Client: The site on this DUF2538 domain-containing protein from Staphylococcaceae mixes oily methionines, leucines and aromatic rings with charged and polar groups. How does a binder cover the oily parts while giving the polar groups partners to replace the water they lose?

The target sequence is: MRKSYDKVTNIHEMMDNLEELIKNSNQPKIENEYFYLNHEHKELYLSLRSYFSESENNPSVDAACYITAIPEIYEVVNIFDHIFPLDWINHNGKLSDEFKKLRPHMQYIALAAAEASNIKFNTRPALSLGMDYWNIEQLKVFWQYTIIRRKNAM

The starting design, a 77-residue minibinder, is: MRELRRSLRALFRSLEGMEGVPPREVMREGLRGFRAILRAVEESLGIQLSDEVFSEAVRLFIEEVRKVIERQQRRQQ

A model of the two together, with the target as the first chain:
């Protein structure tokens, strides 16, 4: 099949558009930074936010991208199979195999975010468990999630 | 900028060669490669892309990867 040549033509246009975007980009500007665990967390968040385009107008989707972009989580989840970025936690009403691979403090972060997004499980309160186990950086991650989740609250 | 085009061509050839690979893995591998390309561009030009420019660049790339995935799915029926 030679249909890929139409794709090659489109790739050239994408390359042209990308070059113009980079050429016309502003030099570094100072922005209010969210808290990120590391640079990879930030890049993954920006990438997921771009993939889940609803995030532009839906703080719940936006904040869910931030959680699933945590590198430890991102590496074990099949995020691109899901409509909502936290849906990977649920498999047929039960906790998924991906969720079960996570260390406990990450499980508690994911569950607390899921509960705030009305994804409910018959489990102990994840926020209470997290408050006993999260270190300072994990607390900052969850705090940042709540800020993003409520960014449009006036 | 010639390195950007060369790297992107190589990446898309690699993605097109992922026959029988689940779409989620094609997207995942594509985004990993594209982020590395953007980091190389930043280093080569001595610039830092703003979050807005980075996000728009990723959006343009995702649109093209979705086309690759769609063609692969049609071939599998």
């Amino acid at each position: 099949m030679r249909k890929s040549y139409d794709k090659v033509t489109n790739i050239h246009e994408m390359m042209d558009n990308l070059e113009e975007l980079i050429k016309n980009s502003n030099q570094p500007k100072i922005e209010n930074e969210y808290f990120y665990l590391n640079h990879e967390h930030k890049e993954l968040y920006l990438s997921l936010r771009s993939y889940f385009s609803e995030s532009e107008n839906n703080p719940s989707v936006d904040a869910a991208c931030y959680i699933t972009a945590i590198p430890e989580i991102y590496e074990v989840v099949n995020i691109f199979d899901h409509i909502f970025p936290l849906d990977w936690i649920n498999h047929n009403g039960k906790l998924s195999d991906e969720f079960k691979k996570l260390r406990p403090h990450m499980q508690y972060i994911a569950l607390a975010a899921a509960e705030a997004s009305n994804i409910k499980f018959n489990t102990r309160p994840a926020l209470s468990l997290g408050m006993d186990y999260w270190n300072i950086e994990q607390l900052k991650v969850f705090w940042q999630y709540t800020i993003i989740r409520r960014k449009n609250a006036m | 900028m010639r390195e950007l085009r060369r790297s992107l061509r190589a990446l898309f050839r690699s993605l097109e060669g992922m026959e029988g690979v689940p779409p989620r893995e094609v997207m995942r591998e594509g985004l990993r490669g594209f982020r590395a390309i953007l980091r190389a561009v930043e280093e080569s030009l001595g610039i830092q892309l703003s979050d807005e420019v980075f996000s728009e660049a990723v959006r343009l790339f995702i649109e093209e990867v979705r086309k690759v995935i769609e063609r692969q799915q049609r071939r599998q029926q």

Consultant: We can ask that of each mutation in the binder's three helices and its loops. Every structure and change in binding here is computed, not measured. Each round is compared with the parent sequence, meaning the best design so far.

Client: Is there any binding benefit from R5Q+V53T?

Consultant: Yes, a predicted benefit, and both mutations join the parent sequence. In helix 1, Gln5 still rests against target Met15 but trades salt bridges to target Asp16 and Glu19 for a hydrogen bond to that glutamate. In helix 3, Thr53 keeps valine's packing against target Leu21 and Ser25 and adds a hydrogen bond to the serine. Threonine offers a hydroxyl on a valine-like shape, which may suit this spot, though neither mutation can be credited alone.

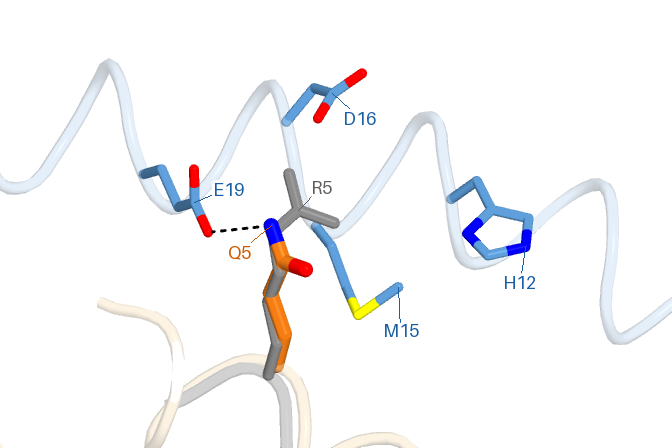
R5Q beside target His12, Met15, Asp16 and Glu19, with the old side chain gray, the new one orange and target residues blue. Dashes in these pictures mark polar contacts in a single prediction; the text goes by what most predictions agree on, which may be fewer bonds.

Client: How should R28Y+E64Q rank against the parent sequence?

Consultant: Far below it in predicted binding, with no reliable bound arrangement. The parent's Arg28, in helix 2, hydrogen-bonds to the target backbone at Tyr74, Glu75 and Val77, while its Glu64, in helix 3, touches target Met14. Tyrosine cannot reproduce arginine's fan of donors, a plausible cause, although two things change at once.

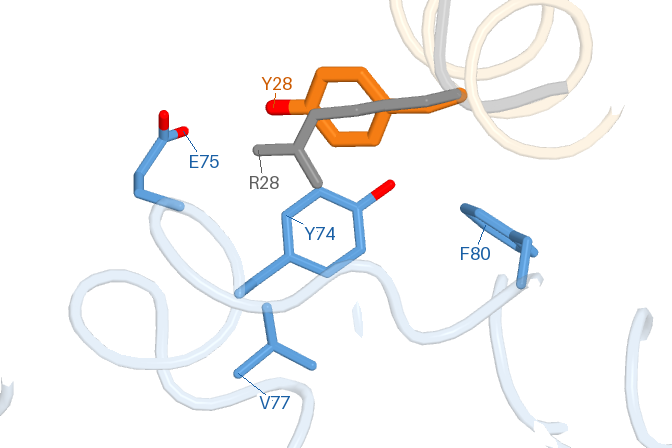
R28Y overlaid on the parent's pose, with target Tyr74, Glu75, Val77 and Phe80.

Client: Is V68I an improvement or a regression?

Consultant: A predicted improvement, and it carries forward. Neither side chain at this helix 3 position keeps steady contact with the target. Nearby, binder Leu60 and Phe61 gain packing against target Met14, so the extra bulk may help indirectly by adjusting how the helix sits.

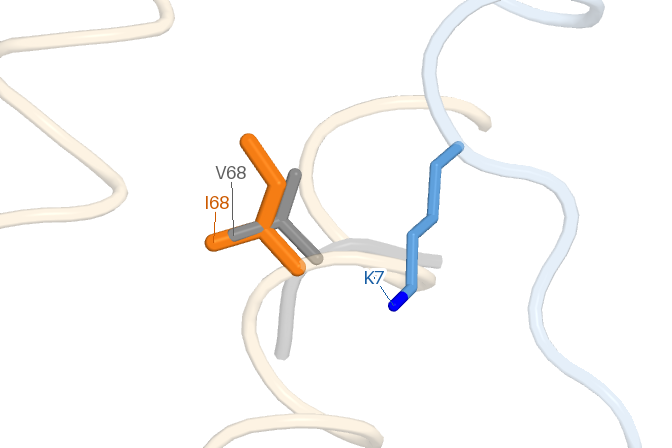
V68I with target Lys7.

Client: R24P and the parent sequence bind about equally: true or false?

Consultant: False; the variant is predicted to bind far worse and has no convincing placement. Binder Arg24, in helix 2, forms a salt bridge with target Asp81, lies against target Phe80 and hydrogen-bonds through its backbone to target Asn78. Proline removes the charge and constrains the backbone, and either could upset that arrangement.

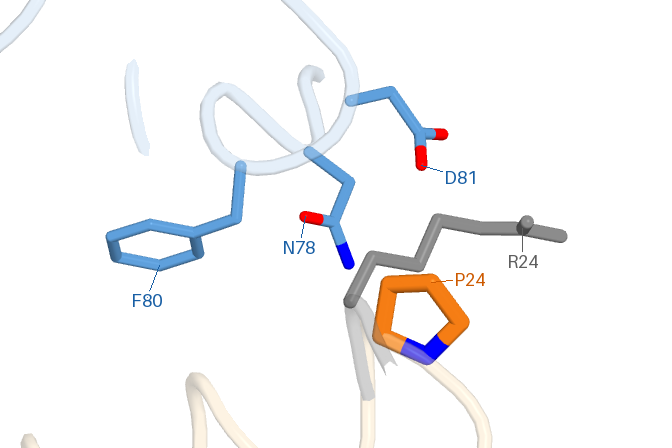
R24P overlaid on the parent's pose, with target Asn78, Phe80 and Asp81.

Client: Does R66Q bring any benefit?

Consultant: None; it is a predicted liability. Arg66, in helix 3, lies against target Tyr51 and hydrogen-bonds to its backbone. Glutamine only grazes that tyrosine, probably because it lacks the reach.

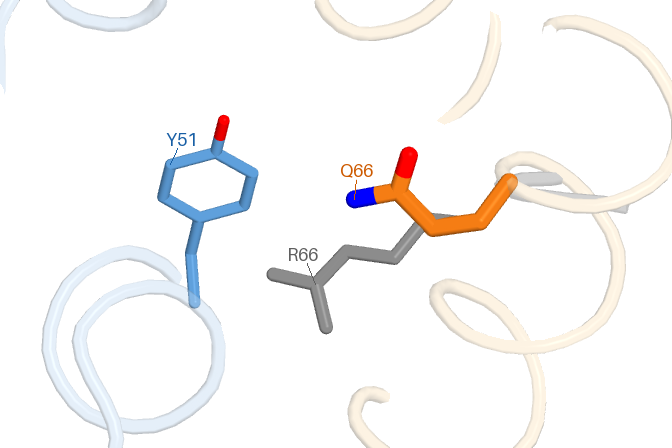
R66Q with target Tyr51.

Client: Where does R66M rank?

Consultant: Far below the parent sequence in the predictions, with no dependable pose. Methionine is long and flexible, but its side chain cannot donate a hydrogen bond to target Tyr51. Together with glutamine, it suggests that this position needs both length and a donor.

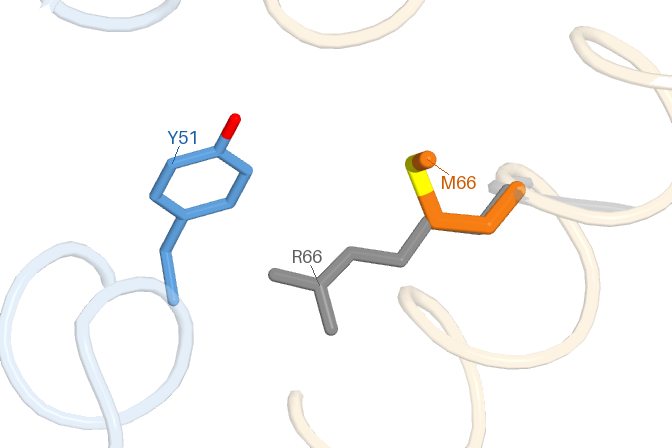
R66M overlaid on the parent's pose, with target Tyr51.

Client: Is R24M+L60F a step forward or back?

Consultant: A large predicted step back. Binder Met24 still touches target Phe80 and Asp81 but gives up the salt bridge and the hydrogen bond to target Asn78. In helix 3, Phe60 contacts target Asn17 and Leu21, where leucine meets Met14 and Asn17, and helix 1 contacts shift too. The lost polar bonds may matter, but so may the bulkier ring.

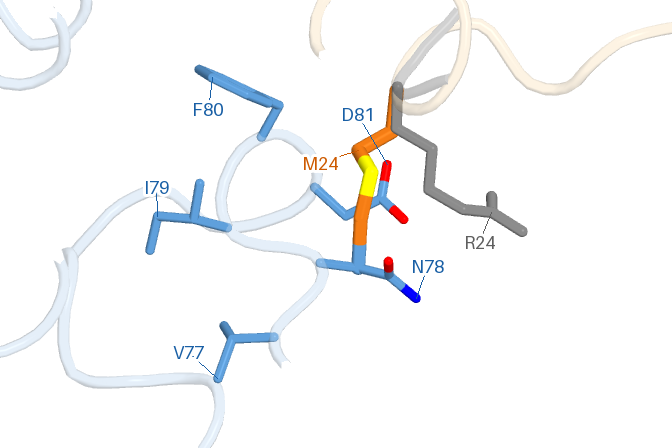
R24M with target Val77, Asn78, Ile79, Phe80 and Asp81.

Client: Suppose I say F34M+S55W binds about as well as the parent sequence. True or false?

Consultant: False; modelled binding is far worse. In helix 2, Phe34 covers target Met14 and Leu18, whereas methionine reaches only the leucine. Binder Leu8 and Phe61 also lose target Met14. In helix 3, Trp55 keeps serine's backbone hydrogen bond to target Ser50 and adds contacts there and with target Arg49. Uncovering the target's methionine may outweigh those gains, though the two mutations' effects cannot be separated.

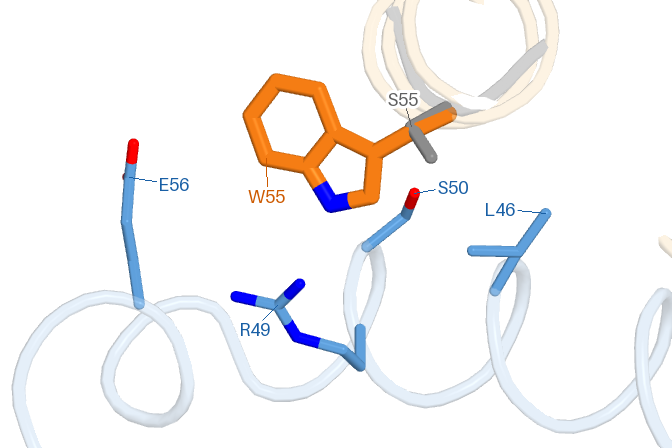
S55W with target Leu46, Arg49, Ser50 and Glu56.

Client: Is anything gained from A57G?

Consultant: No predicted benefit and no harm, so the parent sequence stays. Alanine and glycine at this helix 3 position both merely brush target Leu18 and Leu21, so the methyl group seems to contribute little.

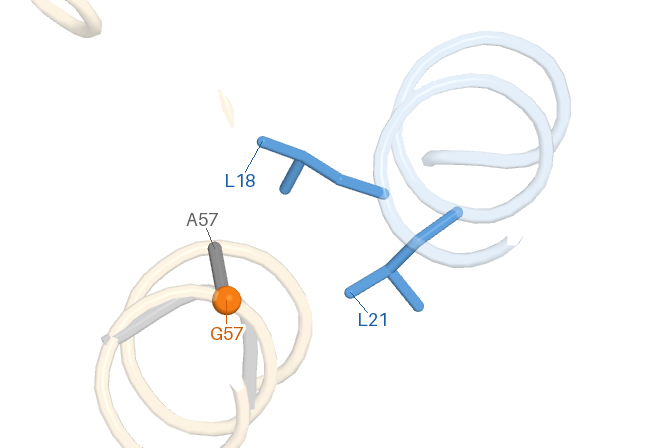
A57G with target Leu18 and Leu21.

Client: How does M1Y compare with the parent sequence?

Consultant: It falls below it in predicted binding. At the binder's tip, Met1 lies against target Glu19 and Ile22, while tyrosine keeps only the glutamate. A rigid ring may fit here less easily than a flexible chain.

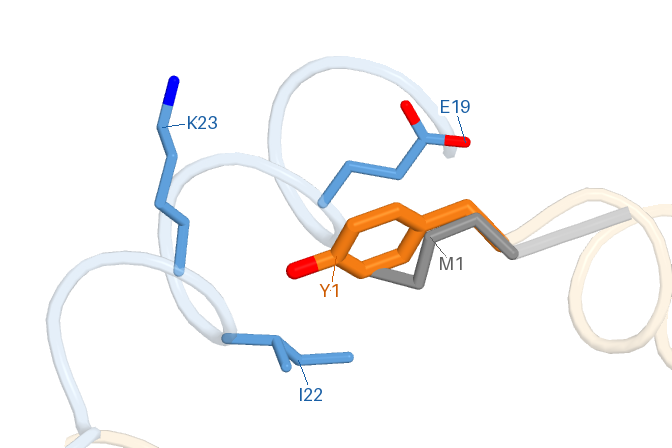
M1Y with target Glu19, Ile22 and Lys23.

Client: Is R9S+R74M an improvement or a regression?

Consultant: Neither; it is predicted to perform on par and is not kept. In helix 1, Arg9 rests on target Met15, whereas serine only skims target Ile11. Position 74, in helix 3, has no lasting target contact either way. The packing from Arg9 appears dispensable.

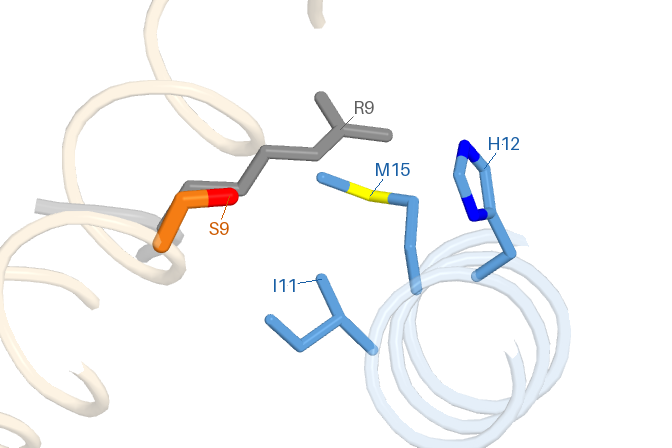
R9S with target Ile11, His12 and Met15.

Client: True or false: E19R leaves binding about the same?

Consultant: True, as computed, and the parent sequence stands. This is the binder's own Glu19, in a loop. Neither it nor arginine steadily touches the target, which probably explains why reversing the charge matters so little.

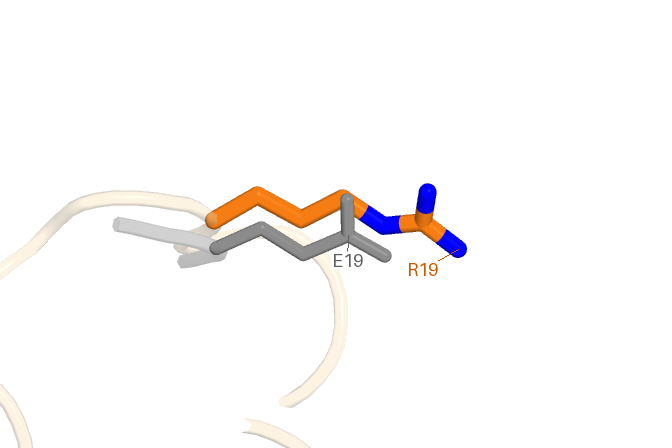
E19R, with no target residue close enough to be drawn.

Client: Any binding benefit from M1L?

Consultant: No benefit or harm is predicted, so methionine stays. Leucine keeps target Glu19 and exchanges target Ile22 for Lys23. Tyrosine loses the same isoleucine without gaining a replacement, which may be why the two fare differently.

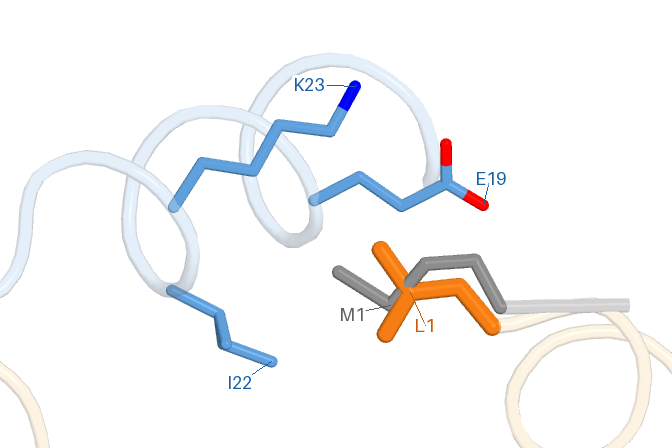
M1L with target Glu19, Ile22 and Lys23.

Client: Where would you place R28F+R74L?

Consultant: Far below the parent sequence in expected binding. Binder Phe28 preserves packing against target Tyr74 and Phe80, but loses arginine's hydrogen bonds to the target backbone and its salt bridge to target Glu75. Binder position 74 still makes no steady contact. That points toward position 28 without isolating it, and suggests aromatic packing cannot replace those polar bonds.

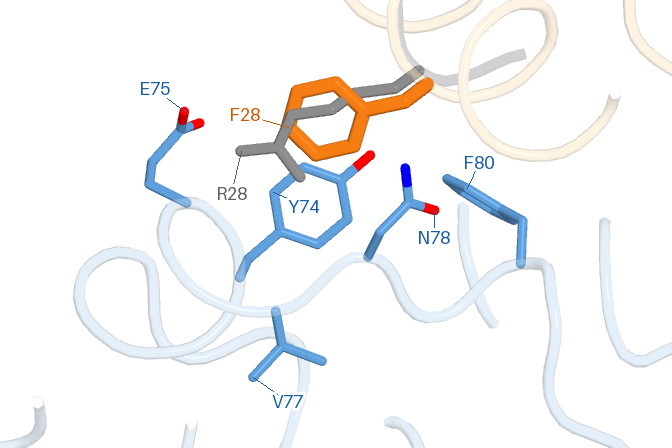
R28F with target Tyr74, Glu75, Val77, Asn78 and Phe80.

Client: Does R24S improve binding or set it back?

Consultant: It improves predicted binding and enters the parent sequence. Arginine's salt bridge goes, but Ser24 hydrogen-bonds to both target Asn78 and Asp81 while staying against target Phe80. A positive charge is evidently optional here. A small hydroxyl may satisfy both partners without the cost of immobilizing a long side chain.

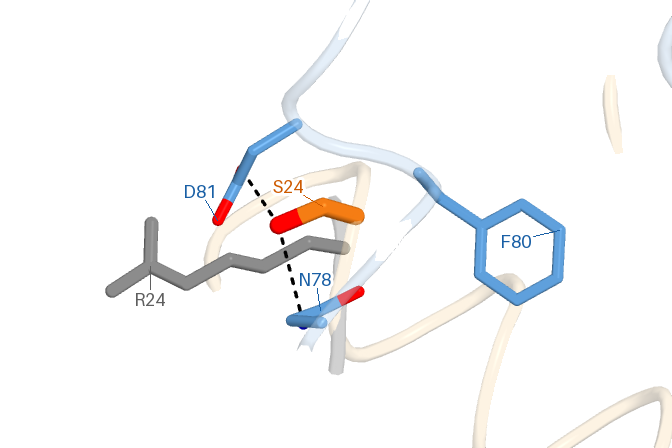
R24S with target Asn78, Phe80 and Asp81.

Client: Q5R and this parent sequence bind about equally: true or false?

Consultant: True in the predictions, so Gln5 remains. Restoring arginine brings back the salt bridges to target Asp16 and Glu19 in place of glutamine's hydrogen bond. The tie hints that V53T supplies the gain in the first round, although the surrounding sequence now differs.

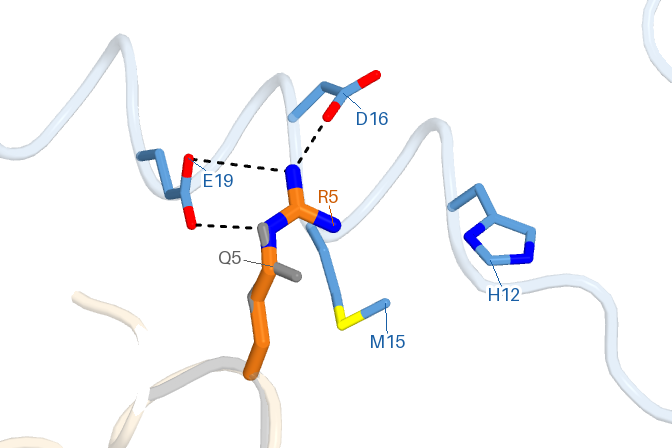
Q5R with target His12, Met15, Asp16 and Glu19.

Client: Does S24H offer any benefit?

Consultant: None; it is modelled as a liability. Histidine keeps a hydrogen bond to target Asn78 and adds packing there, but loses serine's hydrogen bond to target Asp81. A polar link to that aspartate may be what sets serine and arginine apart from the other residues tried here.

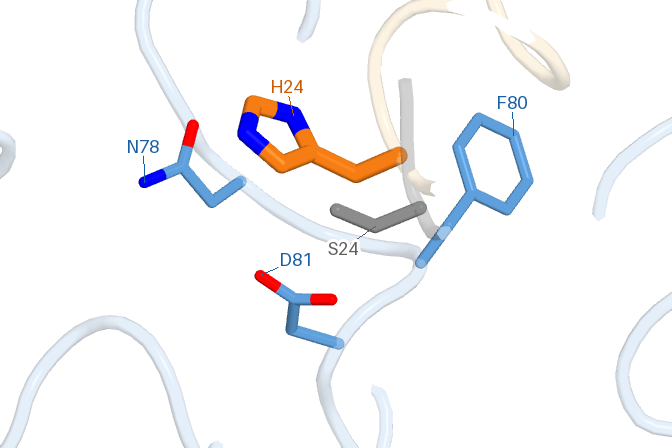
S24H with target Asn78, Phe80 and Asp81.

Client: How should R71Q be ranked?

Consultant: Level with the parent sequence in predicted binding, and it is not adopted. Arg71, in helix 3, leans on target Lys7, which glutamine hardly reaches. Lost packing and relief from neighboring positive charges may cancel, or both may be minor.

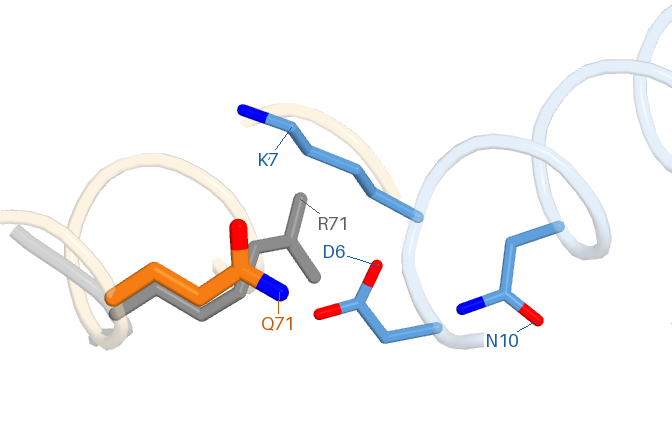
R71Q with target Asp6, Lys7 and Asn10.

Client: Is R9E+E64Q an improvement or a regression?

Consultant: Neither; computed binding is on par, and the parent sequence stays. Binder Arg9 hydrogen-bonds to target His12 and touches target Met15, while Glu9 meets target Ile11 instead. Binder Gln64 loosens the contact with target Met14, and binder Glu16 gains a salt bridge to target Lys7. Since E64Q is tolerated here, R28Y is the likelier cause of their earlier joint loss.

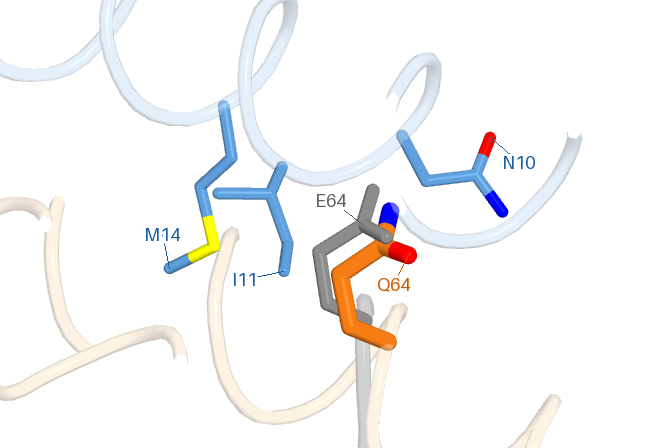
E64Q with target Asn10, Ile11 and Met14.

Client: Which design comes out best overall?

Consultant: The one carrying R5Q+R24S+V53T+V68I, which has a confidently modelled interface and is predicted to bind far better than the start.

Its sequence is: MRELQRSLRALFRSLEGMEGVPPSEVMREGLRGFRAILRAVEESLGIQLSDETFSEAVRLFIEEVRKIIERQQRRQQ

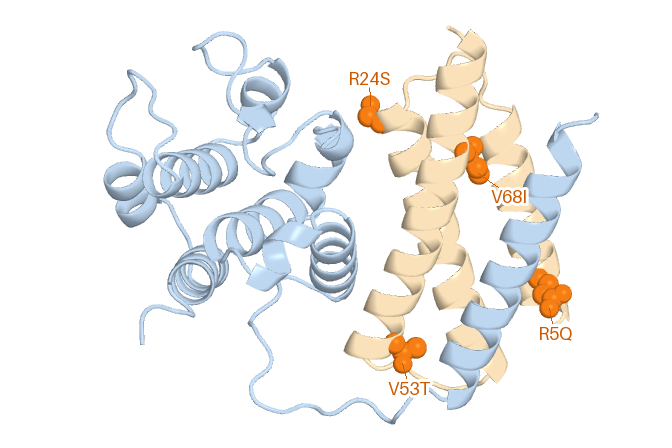
The whole final complex, with the target pale blue, the binder pale orange and side chains that differ from the start as orange spheres.

Client: So what does this target want from a binder?

Consultant: The predictions favor a hydrophobic face with well-placed hydrogen bonds around it. Binder Leu4, Leu8, Phe12, Phe34 and Phe61 cover the target's Met14, Met15 and Leu18 patch, and binder Met27 and Leu31 meet target Phe80, though most of these positions go untested. Isoleucine is preferred to valine at binder position 68, apparently indirectly.

For the binder's polar contacts, they favor long donors that reach the target backbone, namely arginine at 66 and probably at 28. They favor a small hydroxyl at 24 for target Asn78 and Asp81, and probably threonine at 53 for target Ser25. Binder positions 5, 9, 19, 57, 64, 71 and 74 show room for variation, and position 1 accepts methionine or leucine.

They argue against tyrosine at 1, proline or histidine at 24, and glutamine or methionine at 66. On the weaker evidence of paired mutations, they also discourage aromatic rings at 28, R24M+L60F and F34M+S55W. Above all, they favor keeping the hydrogen bonds to the target's backbone and to its Asp81 over trading them for hydrophobic bulk.